Target, a DUF6265 domain-containing protein from Gammaproteobacteria: MIRKLAGLFLLTPFLSARADIADLRWMAGCWSQDGRESGSVEQWTAPAGGTILGMSRIVSGGKTVAFEFLRIVEEEDGWIRLVASPSGQETARFKLVSMSTNEVIFENPDHDFPQRIIYRLDSDSNLVGRIEREVNGTERTADFPMTRTKCGSEDESE
Starting binder, a 79-residue minibinder: MRRRRFDPDREYESFSELVDAFFEDPTADPAELFRAVGRVYDRMRESGEPIPPGFYYLILAMAARYPPEADEFLRRRGR

Backbone model:
Amino acid sequence: MIRKLAGLFLLTPFLSARADIADLRWMAGCWSQDGRESGSVEQWTAPAGGTILGMSRIVSGGKTVAFEFLRIVEEEDGWIRLVASPSGQETARFKLVSMSTNEVIFENPDHDFPQRIIYRLDSDSNLVGRIEREVNGTERTADFPMTRTKCGSEDESE
Amino acid sequence: MRRRRFDPDREYESFSELVDAFFEDPTADPAELFRAVGRVYDRMRESGEPIPPGFYYLILAMAARYPPEADEFLRRRGR
Repeated sequence: MIRKLAGLFLLTPFLSARADIADLRWMAGCWSQDGRESGSVEQWTAPAGGTILGMSRIVSGGKTVAFEFLRIVEEEDGWIRLVASPSGQETARFKLVSMSTNEVIFENPDHDFPQRIIYRLDSDSNLVGRIEREVNGTERTADFPMTRTKCGSEDESE
Repeated sequence: MRRRRFDPDREYESFSELVDAFFEDPTADPAELFRAVGRVYDRMRESGEPIPPGFYYLILAMAARYPPEADEFLRRRGR
């Protein structure tokens, strides 16, 4: 019998195998939205108190034209959820359905669009947000690549 | 379903039809597509209907593909 098998798999939870909001620490930081006007950003806090807080902002023509407040929260029913509150629009809630070392998937199949929100860290400096809609087995996707910046220093974008 | 063709002269009634057009018709005129999105948004605002968060995400996706048209659209509506 392999030594790791006896204590880890059958009787105690494997520490790093469980879905835990703390395992989303890789999202934390300040991110410049690639290909958008300077000041178009996404920011995420480190996990604390069962929550991660986030925000996004789009700047166009020198003005903020849209923003979004986001939370990732452990809720009383045992689910981890992304709660998205875009400016001027209804709040939407998505369940965490998959998590790996560098990717997280949130789903709400009852939404018209999007039904999935995905974050993937492609490298230490590259985060990709993705939204998806699936209709009758056909997926429609859009990617939003972002580059890590120092918080409070949007001038580091290209 | 296969590709959906965007028709700028059609009165679109639902947001989801425009999502389909955006993803399925790469030949859609971007300015016309943004105008159609704006018309549906304005109808919902005028009727007092809640605006689903899908509008934000569709605009974000369209802006990634059509930056100049997105900038024009957002300037007119983000005041």

The binder covers a patch of strands and loops on the target. Greasy and aromatic residues (Ala84, Pro86, Phe94, Phe113, Pro114, Ile131) lie beside charged ones (Arg36, Glu68, Asp112, Arg133, Arg140). In the starting design, helix 1 brings Val19, Asp20, Phe23 and Glu24. The loop from Pro50 to Pro53 lies along target residues 86 to 92, helix 3 adds Tyr56, Tyr57 and Leu60, and helix 4 supplies Asp71 and Leu74.

Structures and outcomes alike are computed, not measured in any experiment. Each design is judged against the best design so far, and its replacements are kept only if it is predicted to bind better.

## Design 1: F23A

Is F23A expected to increase the affinity of the binder for the target?

Prediction: No; a decrease is expected. Phe23, on helix 1, lies against the target's Phe113, Arg140 and Thr141. Ala23 keeps only a faint touch on Arg140, and the neighboring Glu24 loses its salt bridge with that arginine. Probably the small methyl group leaves too much of the aromatic contact unfilled.

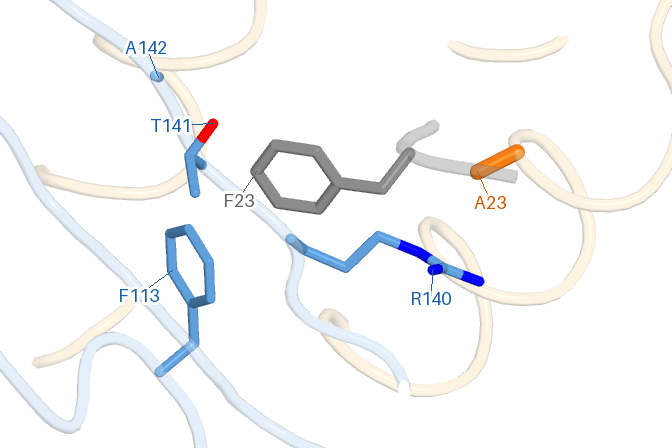
Close-up of F23A near target residues Phe113, Arg140 and Thr141, with the old side chain gray, the new one orange and the target blue. In every panel, a dashed line is a polar contact in that particular model; the description keeps to bonds found in a majority of the models.

## Design 2: Y56A + A63N

Does Y56A + A63N weaken or strengthen binding to the target?

Prediction: Weakens. Both positions are on helix 3. Tyr56 hydrogen-bonds to the target's Ser56 and covers Ala66, Glu68 and Pro86; Ala56 keeps only Pro86 and the backbone bond to Gln89. Asn63 gains a hydrogen bond to Arg36. That gain apparently doesn't repay the lost tyrosine contacts, though the pair was not separated.

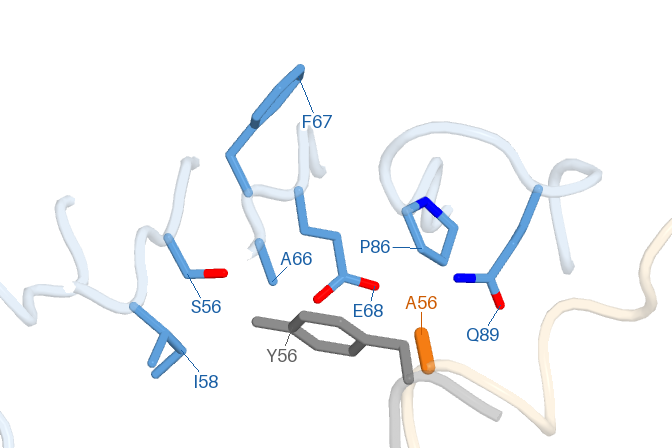
Close-up of Y56A near target residues Ser56, Ala66, Glu68, Pro86 and Gln89.

## Design 3: P50D + Y57P

Could P50D + Y57P give the binder a tighter hold on the target?

Prediction: No, a looser hold. In the loop, Asp50 puts a negative charge near the target's Glu90, also negative. On helix 3, Tyr57 had bonded to Glu68 and packed against Phe113, Pro114, Ile117 and Ile131; Pro57 reaches only Phe113 and Pro114. Either change could plausibly hurt, and the result can't divide the blame.

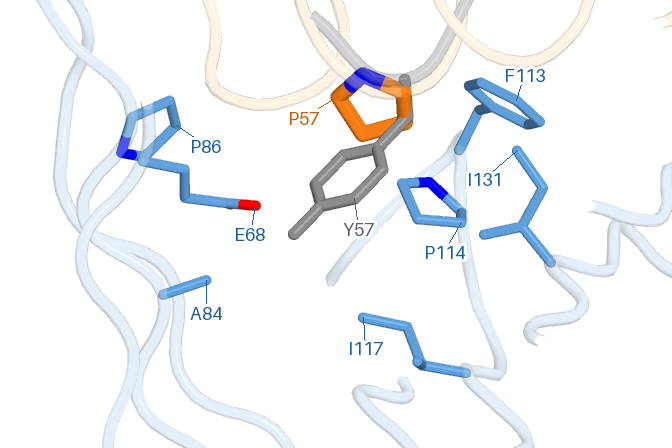
Close-up of Y57P near target residues Glu68, Phe113, Pro114, Ile117 and Ile131.

## Design 4: S16M + A64E

Is S16M + A64E expected to increase the affinity of the binder for the target?

Prediction: Yes, an increase is expected. On helix 1, Ser16 made only slight contact; Met16 settles against the target's Asp112 and Phe113, while nearby Tyr12 gains a hydrogen bond to Asp112. On helix 3, Glu64 forms a salt bridge with Arg36 and meets Phe144. Added greasy contact and paired charges may both help, but their shares are unknown. Met16 and Glu64 are now part of the best design so far.

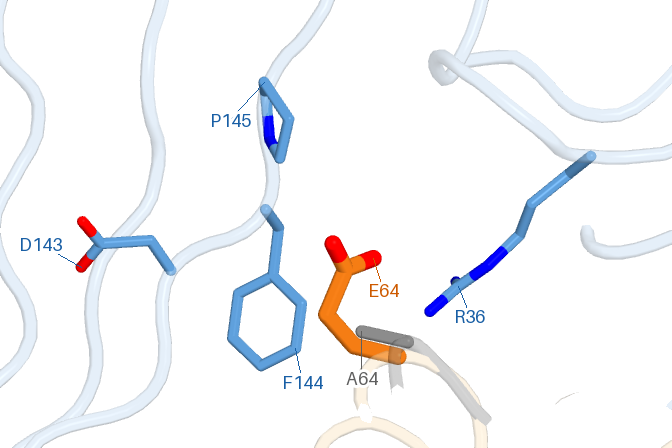
Close-up of A64E near target residues Arg36, Asp143, Phe144 and Pro145.

## Design 5: Y57S

Does Y57S weaken or strengthen binding to the target?

Prediction: Weakens. This replacement stands alone at the helix 3 position. Ser57 still meets the target's Phe113 and Pro114, but loses the hydrogen bond to Glu68 and the contacts with Ile117 and Ile131. Serine is polar like tyrosine but has no ring, so it is likely too small to span this surface.

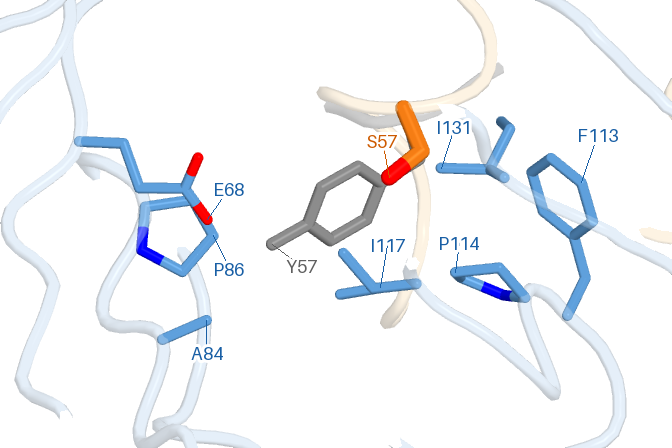
Close-up of Y57S near target residues Glu68, Phe113, Pro114, Ile117 and Ile131.

## Design 6: R79W

Could R79W give the binder a tighter hold on the target?

Prediction: No, a far looser hold. Arg79 is the last residue of the chain and has no steady contact with the target. Trp79 gains a hydrogen bond to Ser60, yet the whole binder is modelled in a different pose. One new bond evidently doesn't make up for that shift, whose cause the contacts don't reveal.

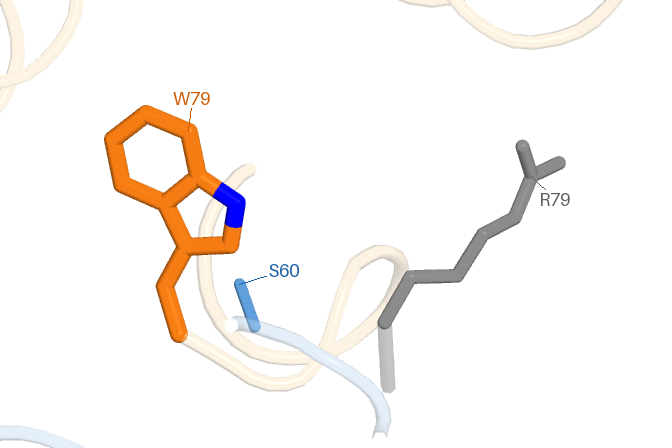
Close-up of R79W near target residue Ser60, with the old binder laid onto the new pose.

## Design 7: V19F

Is V19F expected to increase the affinity of the binder for the target?

Prediction: No; a large decrease is expected. Val19 sits on helix 1 against the target's Phe113. Phe19 touches more, adding Arg133 and Arg140, but its neighbors lose out: Met16 leaves Phe113, Asp20 drops its salt bridge with Arg133, and Tyr57 leaves Ile117. The larger ring probably crowds a snug spot.

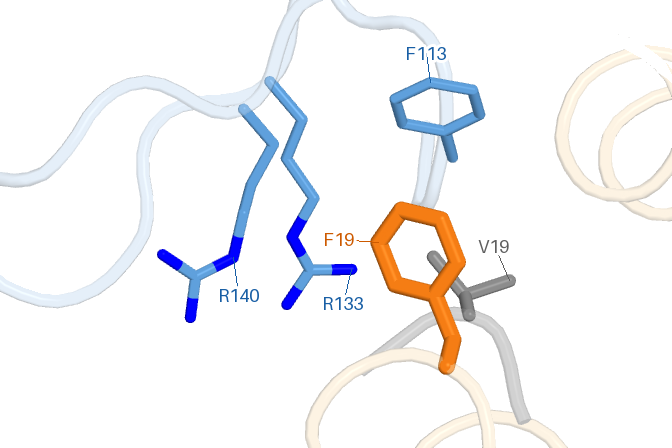
Close-up of V19F near target residues Phe113, Arg133 and Arg140.

## Design 8: P53F

Does P53F weaken or strengthen binding to the target?

Prediction: Strengthens. Pro53, in the loop before helix 3, touches only Glu90 and Ala92 of the target. Phe53 reaches Ala84, Pro86, Ala92, Phe94, His111 and Pro114. A large aromatic side chain suits this mostly greasy surface, which is the likely reason for the gain. Phe53 joins Met16 and Glu64 in the best design so far.

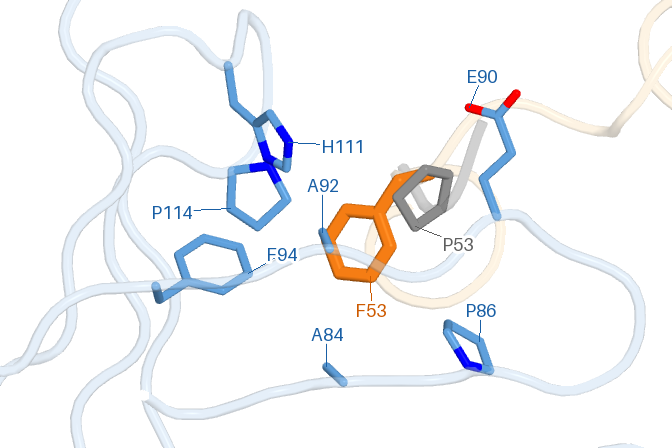
Close-up of P53F near target residues Ala84, Pro86, Ala92, Phe94, His111 and Pro114.

## Design 9: F23Y

Could F23Y give the binder a tighter hold on the target?

Prediction: No, the hold stays similar. Tyr23 keeps all of Phe23's contacts with the target's Phe113, Arg140 and Thr141, and its side chain adds a hydrogen bond to the backbone of Thr141. Meanwhile Tyr57 loses its contact with Phe113. The ring seems to be what matters here, with the extra hydroxyl tolerated. Phe23 stays.

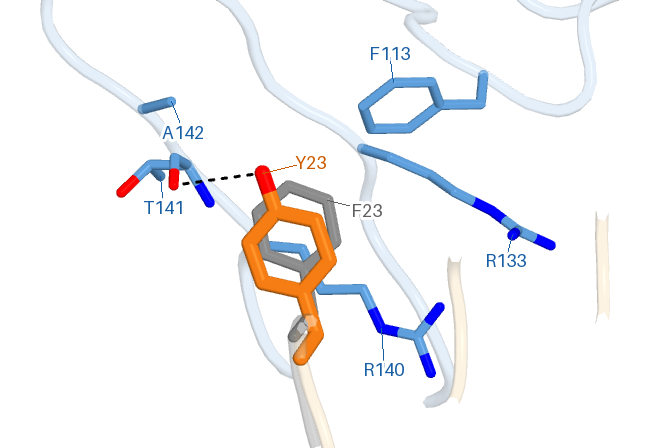
Close-up of F23Y near target residues Phe113, Arg140 and Thr141.

## Design 10: F23Y + Y57S

Is F23Y + Y57S expected to increase the affinity of the binder for the target?

Prediction: No; a decrease is expected. Tyr23 again keeps its contacts and bonds to the backbone of the target's Thr141. Ser57 again gives up Glu68, Ile117 and Ile131. Since F23Y alone changed little and Y57S alone was predicted to be harmful, the loss most likely comes from Ser57.

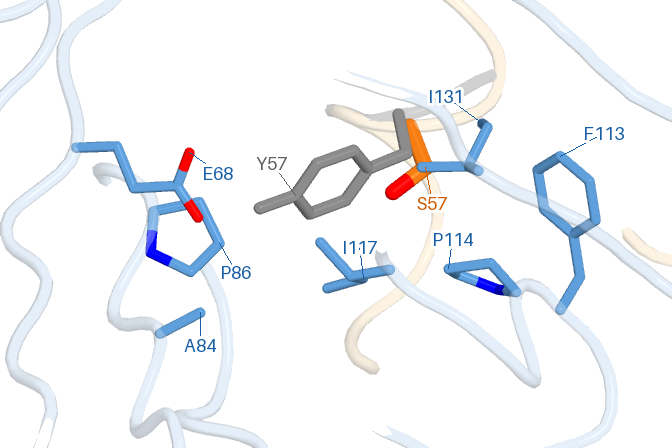
Close-up of Y57S near target residues Glu68, Phe113, Pro114, Ile117 and Ile131.

## Design 11: F53L

Does F53L weaken or strengthen binding to the target?

Prediction: Weakens. Leu53 still covers the target's Ala84, Pro86, Ala92 and Pro114, but no longer reaches Phe94 or His111. Leucine is greasy too, so the missing size and aromatic ring are the likely reason it falls short of Phe53.

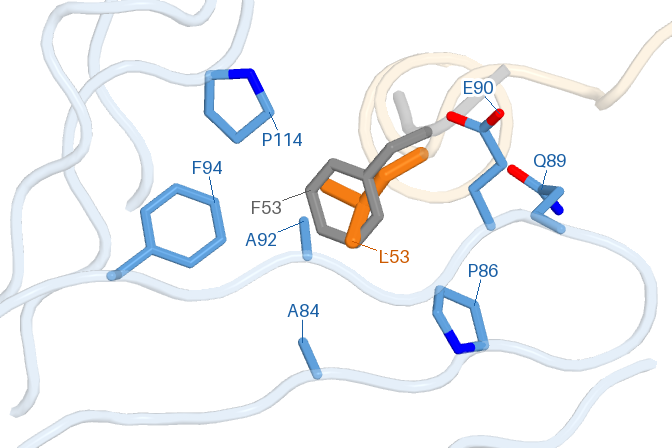
Close-up of F53L near target residues Ala84, Pro86, Ala92, Phe94 and Pro114.

## Design 12: E64Q + L74I

Could E64Q + L74I give the binder a tighter hold on the target?

Prediction: No, the hold stays similar. In the best design so far, Glu64 has only light contact with the target, including Arg36, and uncharged Gln64 does much the same. On helix 4, Ile74 keeps Ser60 but loses Val65. Both are mild swaps in size, which fits the flat result. Neither is adopted.

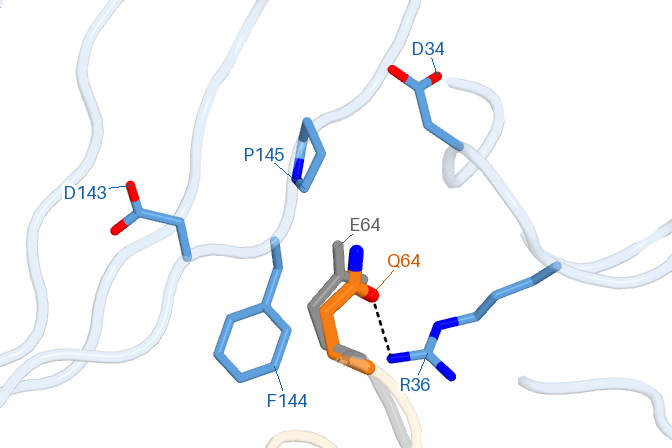
Close-up of E64Q near target residues Asp34, Arg36, Asp143, Phe144 and Pro145.

## Design 13: F15R + V19G

Is F15R + V19G expected to increase the affinity of the binder for the target?

Prediction: No; a large decrease is expected. Both sit on helix 1. Arg15 gains a salt bridge with the target's Asp112, but Gly19, having no side chain, abandons Phe113. Met16 also leaves Phe113, and Tyr12 and Tyr56 lose hydrogen bonds. The new charge pair evidently can't offset these losses, though which replacement does more harm is unresolved.

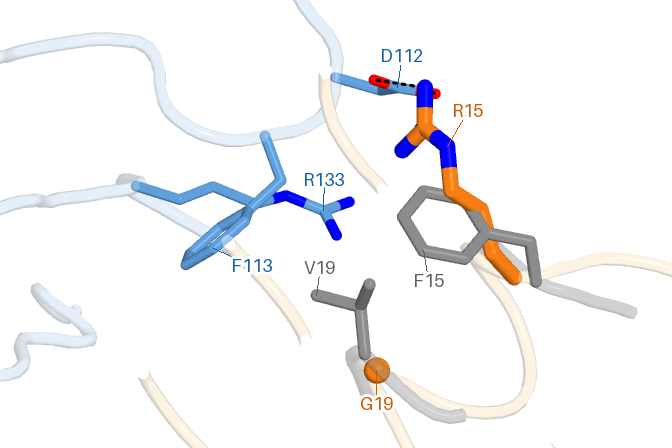
Close-up of V19G and F15R near target residues Asp112, Phe113 and Arg133.

## Design 14: I51F + A63G

Does I51F + A63G weaken or strengthen binding to the target?

Prediction: Weakens. In the loop, Ile51 packs against the target's Gln89 and pairs backbone to backbone with Glu90. Phe51 shifts that pairing to Gly88. On helix 3, Gly63 loses a slight touch on Arg36. The bulkier ring may disturb the loop's fit, but the two changes were made together.

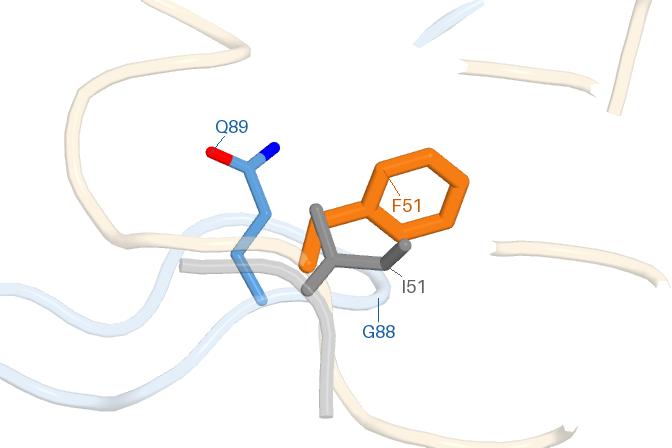
Close-up of I51F near target residues Gly88 and Gln89.

## Design 15: A61T

Could A61T give the binder a tighter hold on the target?

Prediction: No, a far looser hold. Ala61, on helix 3, lies lightly against the target's Ile131, Ala142 and Phe144. With Thr61 the model can't place the binder reliably, so its contacts can't be read. Threonine is bulkier and more polar than alanine, which may not suit this close, greasy spot.

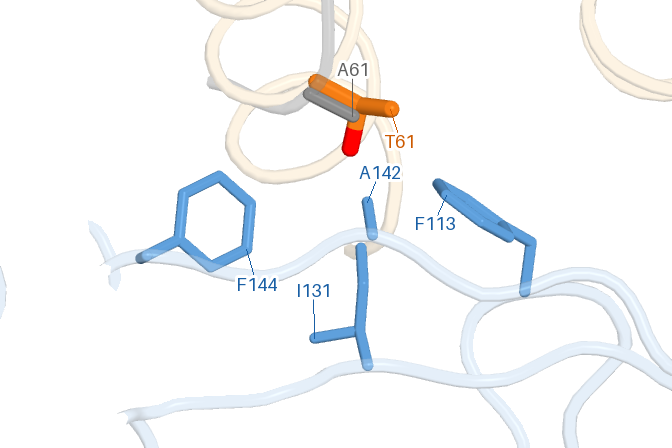
Close-up of A61T near target residues Phe113, Ile131, Ala142 and Phe144.

## Design 16: V19I + A61M

Is V19I + A61M expected to increase the affinity of the binder for the target?

Prediction: No; a large decrease is expected. Ile19 keeps the contact with the target's Phe113, and Met61 packs against Phe113, Ile131, Ala142 and Phe144, more than Ala61 did. More contact, then, doesn't mean a better prediction. Added bulk at two close-fitting positions is a possible cause, with the shares unknown.

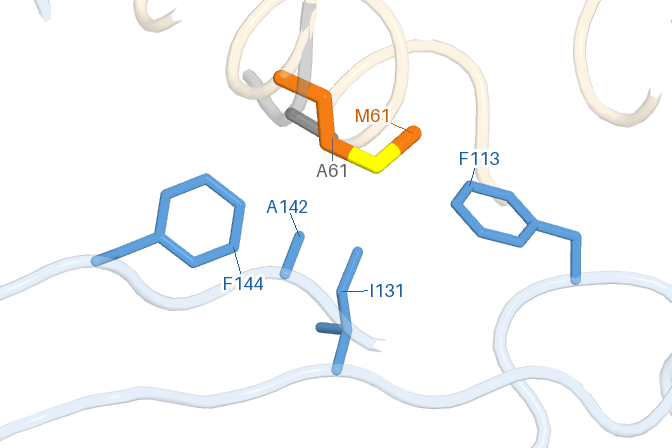
Close-up of A61M near target residues Phe113, Ile131, Ala142 and Phe144.

## Design 17: L58M

Does L58M weaken or strengthen binding to the target?

Prediction: Weakens. Leu58, on helix 3, only grazes the target's Phe113, and Met58 does the same. The contacts don't explain the drop.

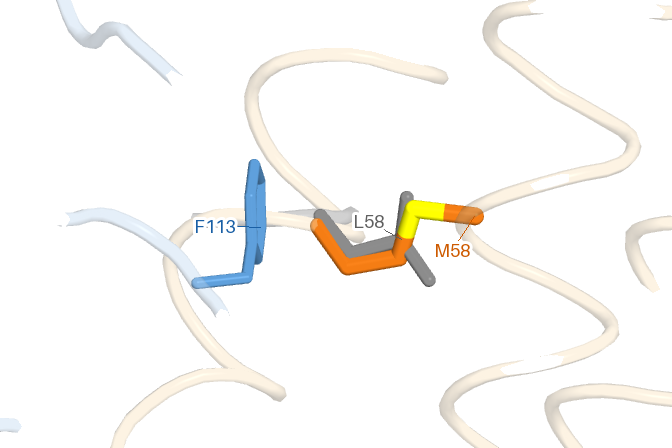
Close-up of L58M near target residue Phe113.

## Design 18: F53S + Y56H

Could F53S + Y56H give the binder a tighter hold on the target?

Prediction: No, a looser hold. Ser53 keeps only Pro86 of the six target residues Phe53 covers. His56 trades the hydrogen bond to Ser56 for one to Glu68 and loses Ala66. Small, polar serine likely leaves the greasy surface uncovered, but the histidine's share is unknown.

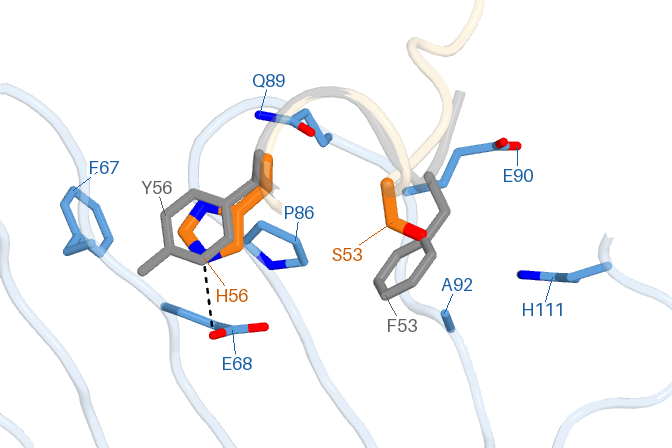
Close-up of F53S and Y56H near target residues Glu68, Pro86, Gln89, Ala92 and His111.

## Design 19: F53R

Is F53R expected to increase the affinity of the binder for the target?

Prediction: No; a decrease is expected. Arg53 gains hydrogen bonds, from its backbone to the target's Gln89 and Asp112 and from its side chain to the backbone of Asp110. It keeps His111 but gives up Ala84, Pro86, Ala92, Phe94 and Pro114. A charged side chain is probably a poor match for that greasy surface.

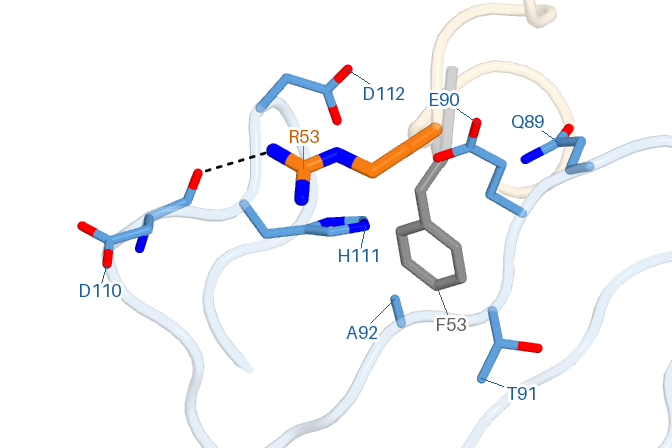
Close-up of F53R near target residues Gln89, Asp110, His111 and Asp112.

## The best design overall

The best design overall carries S16M + A64E + P53F and is predicted to bind far better than the starting design.

Final binder: MRRRRFDPDREYESFMELVDAFFEDPTADPAELFRAVGRVYDRMRESGEPIPFGFYYLILAMAERYPPEADEFLRRRGR

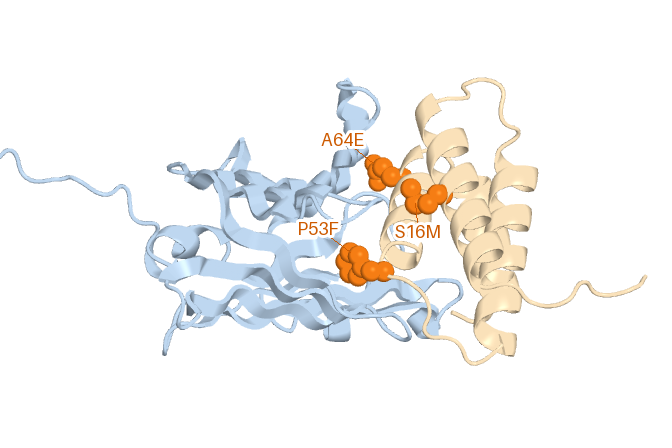
The whole final complex, with the target pale blue, the binder pale orange and the side chains that differ from the start shown as orange spheres.

## What this target wants from a binder

The predictions favor a large aromatic side chain at position 53, over the target's Ala84, Pro86, Phe94 and His111. Phenylalanine outdoes proline, leucine and arginine there; serine also fared badly, but alongside Y56H. Position 23 wants an aromatic ring, with phenylalanine and tyrosine about equal. Position 57 wants tyrosine, which joins Glu68 to the greasy residues around it. Tyrosine also looks best at 56, though its replacements were tested only in pairs.

Keep valine at 19, where phenylalanine is predicted to do great harm; isoleucine and glycine came only in losing pairs. Keep alanine at 61, since threonine is strongly disfavored and methionine failed alongside V19I. Leucine at 58 and arginine at 79 are also best left alone.

Met16 and Glu64 help as a pair, with neither proven alone, and the charge at 64 may matter little. Acids at 20 and 24 face Arg133 and Arg140, a sensible match that was never tested directly. Avoid an acid near Glu90, bulk in snug places, and trading greasy cover for a few new polar bonds.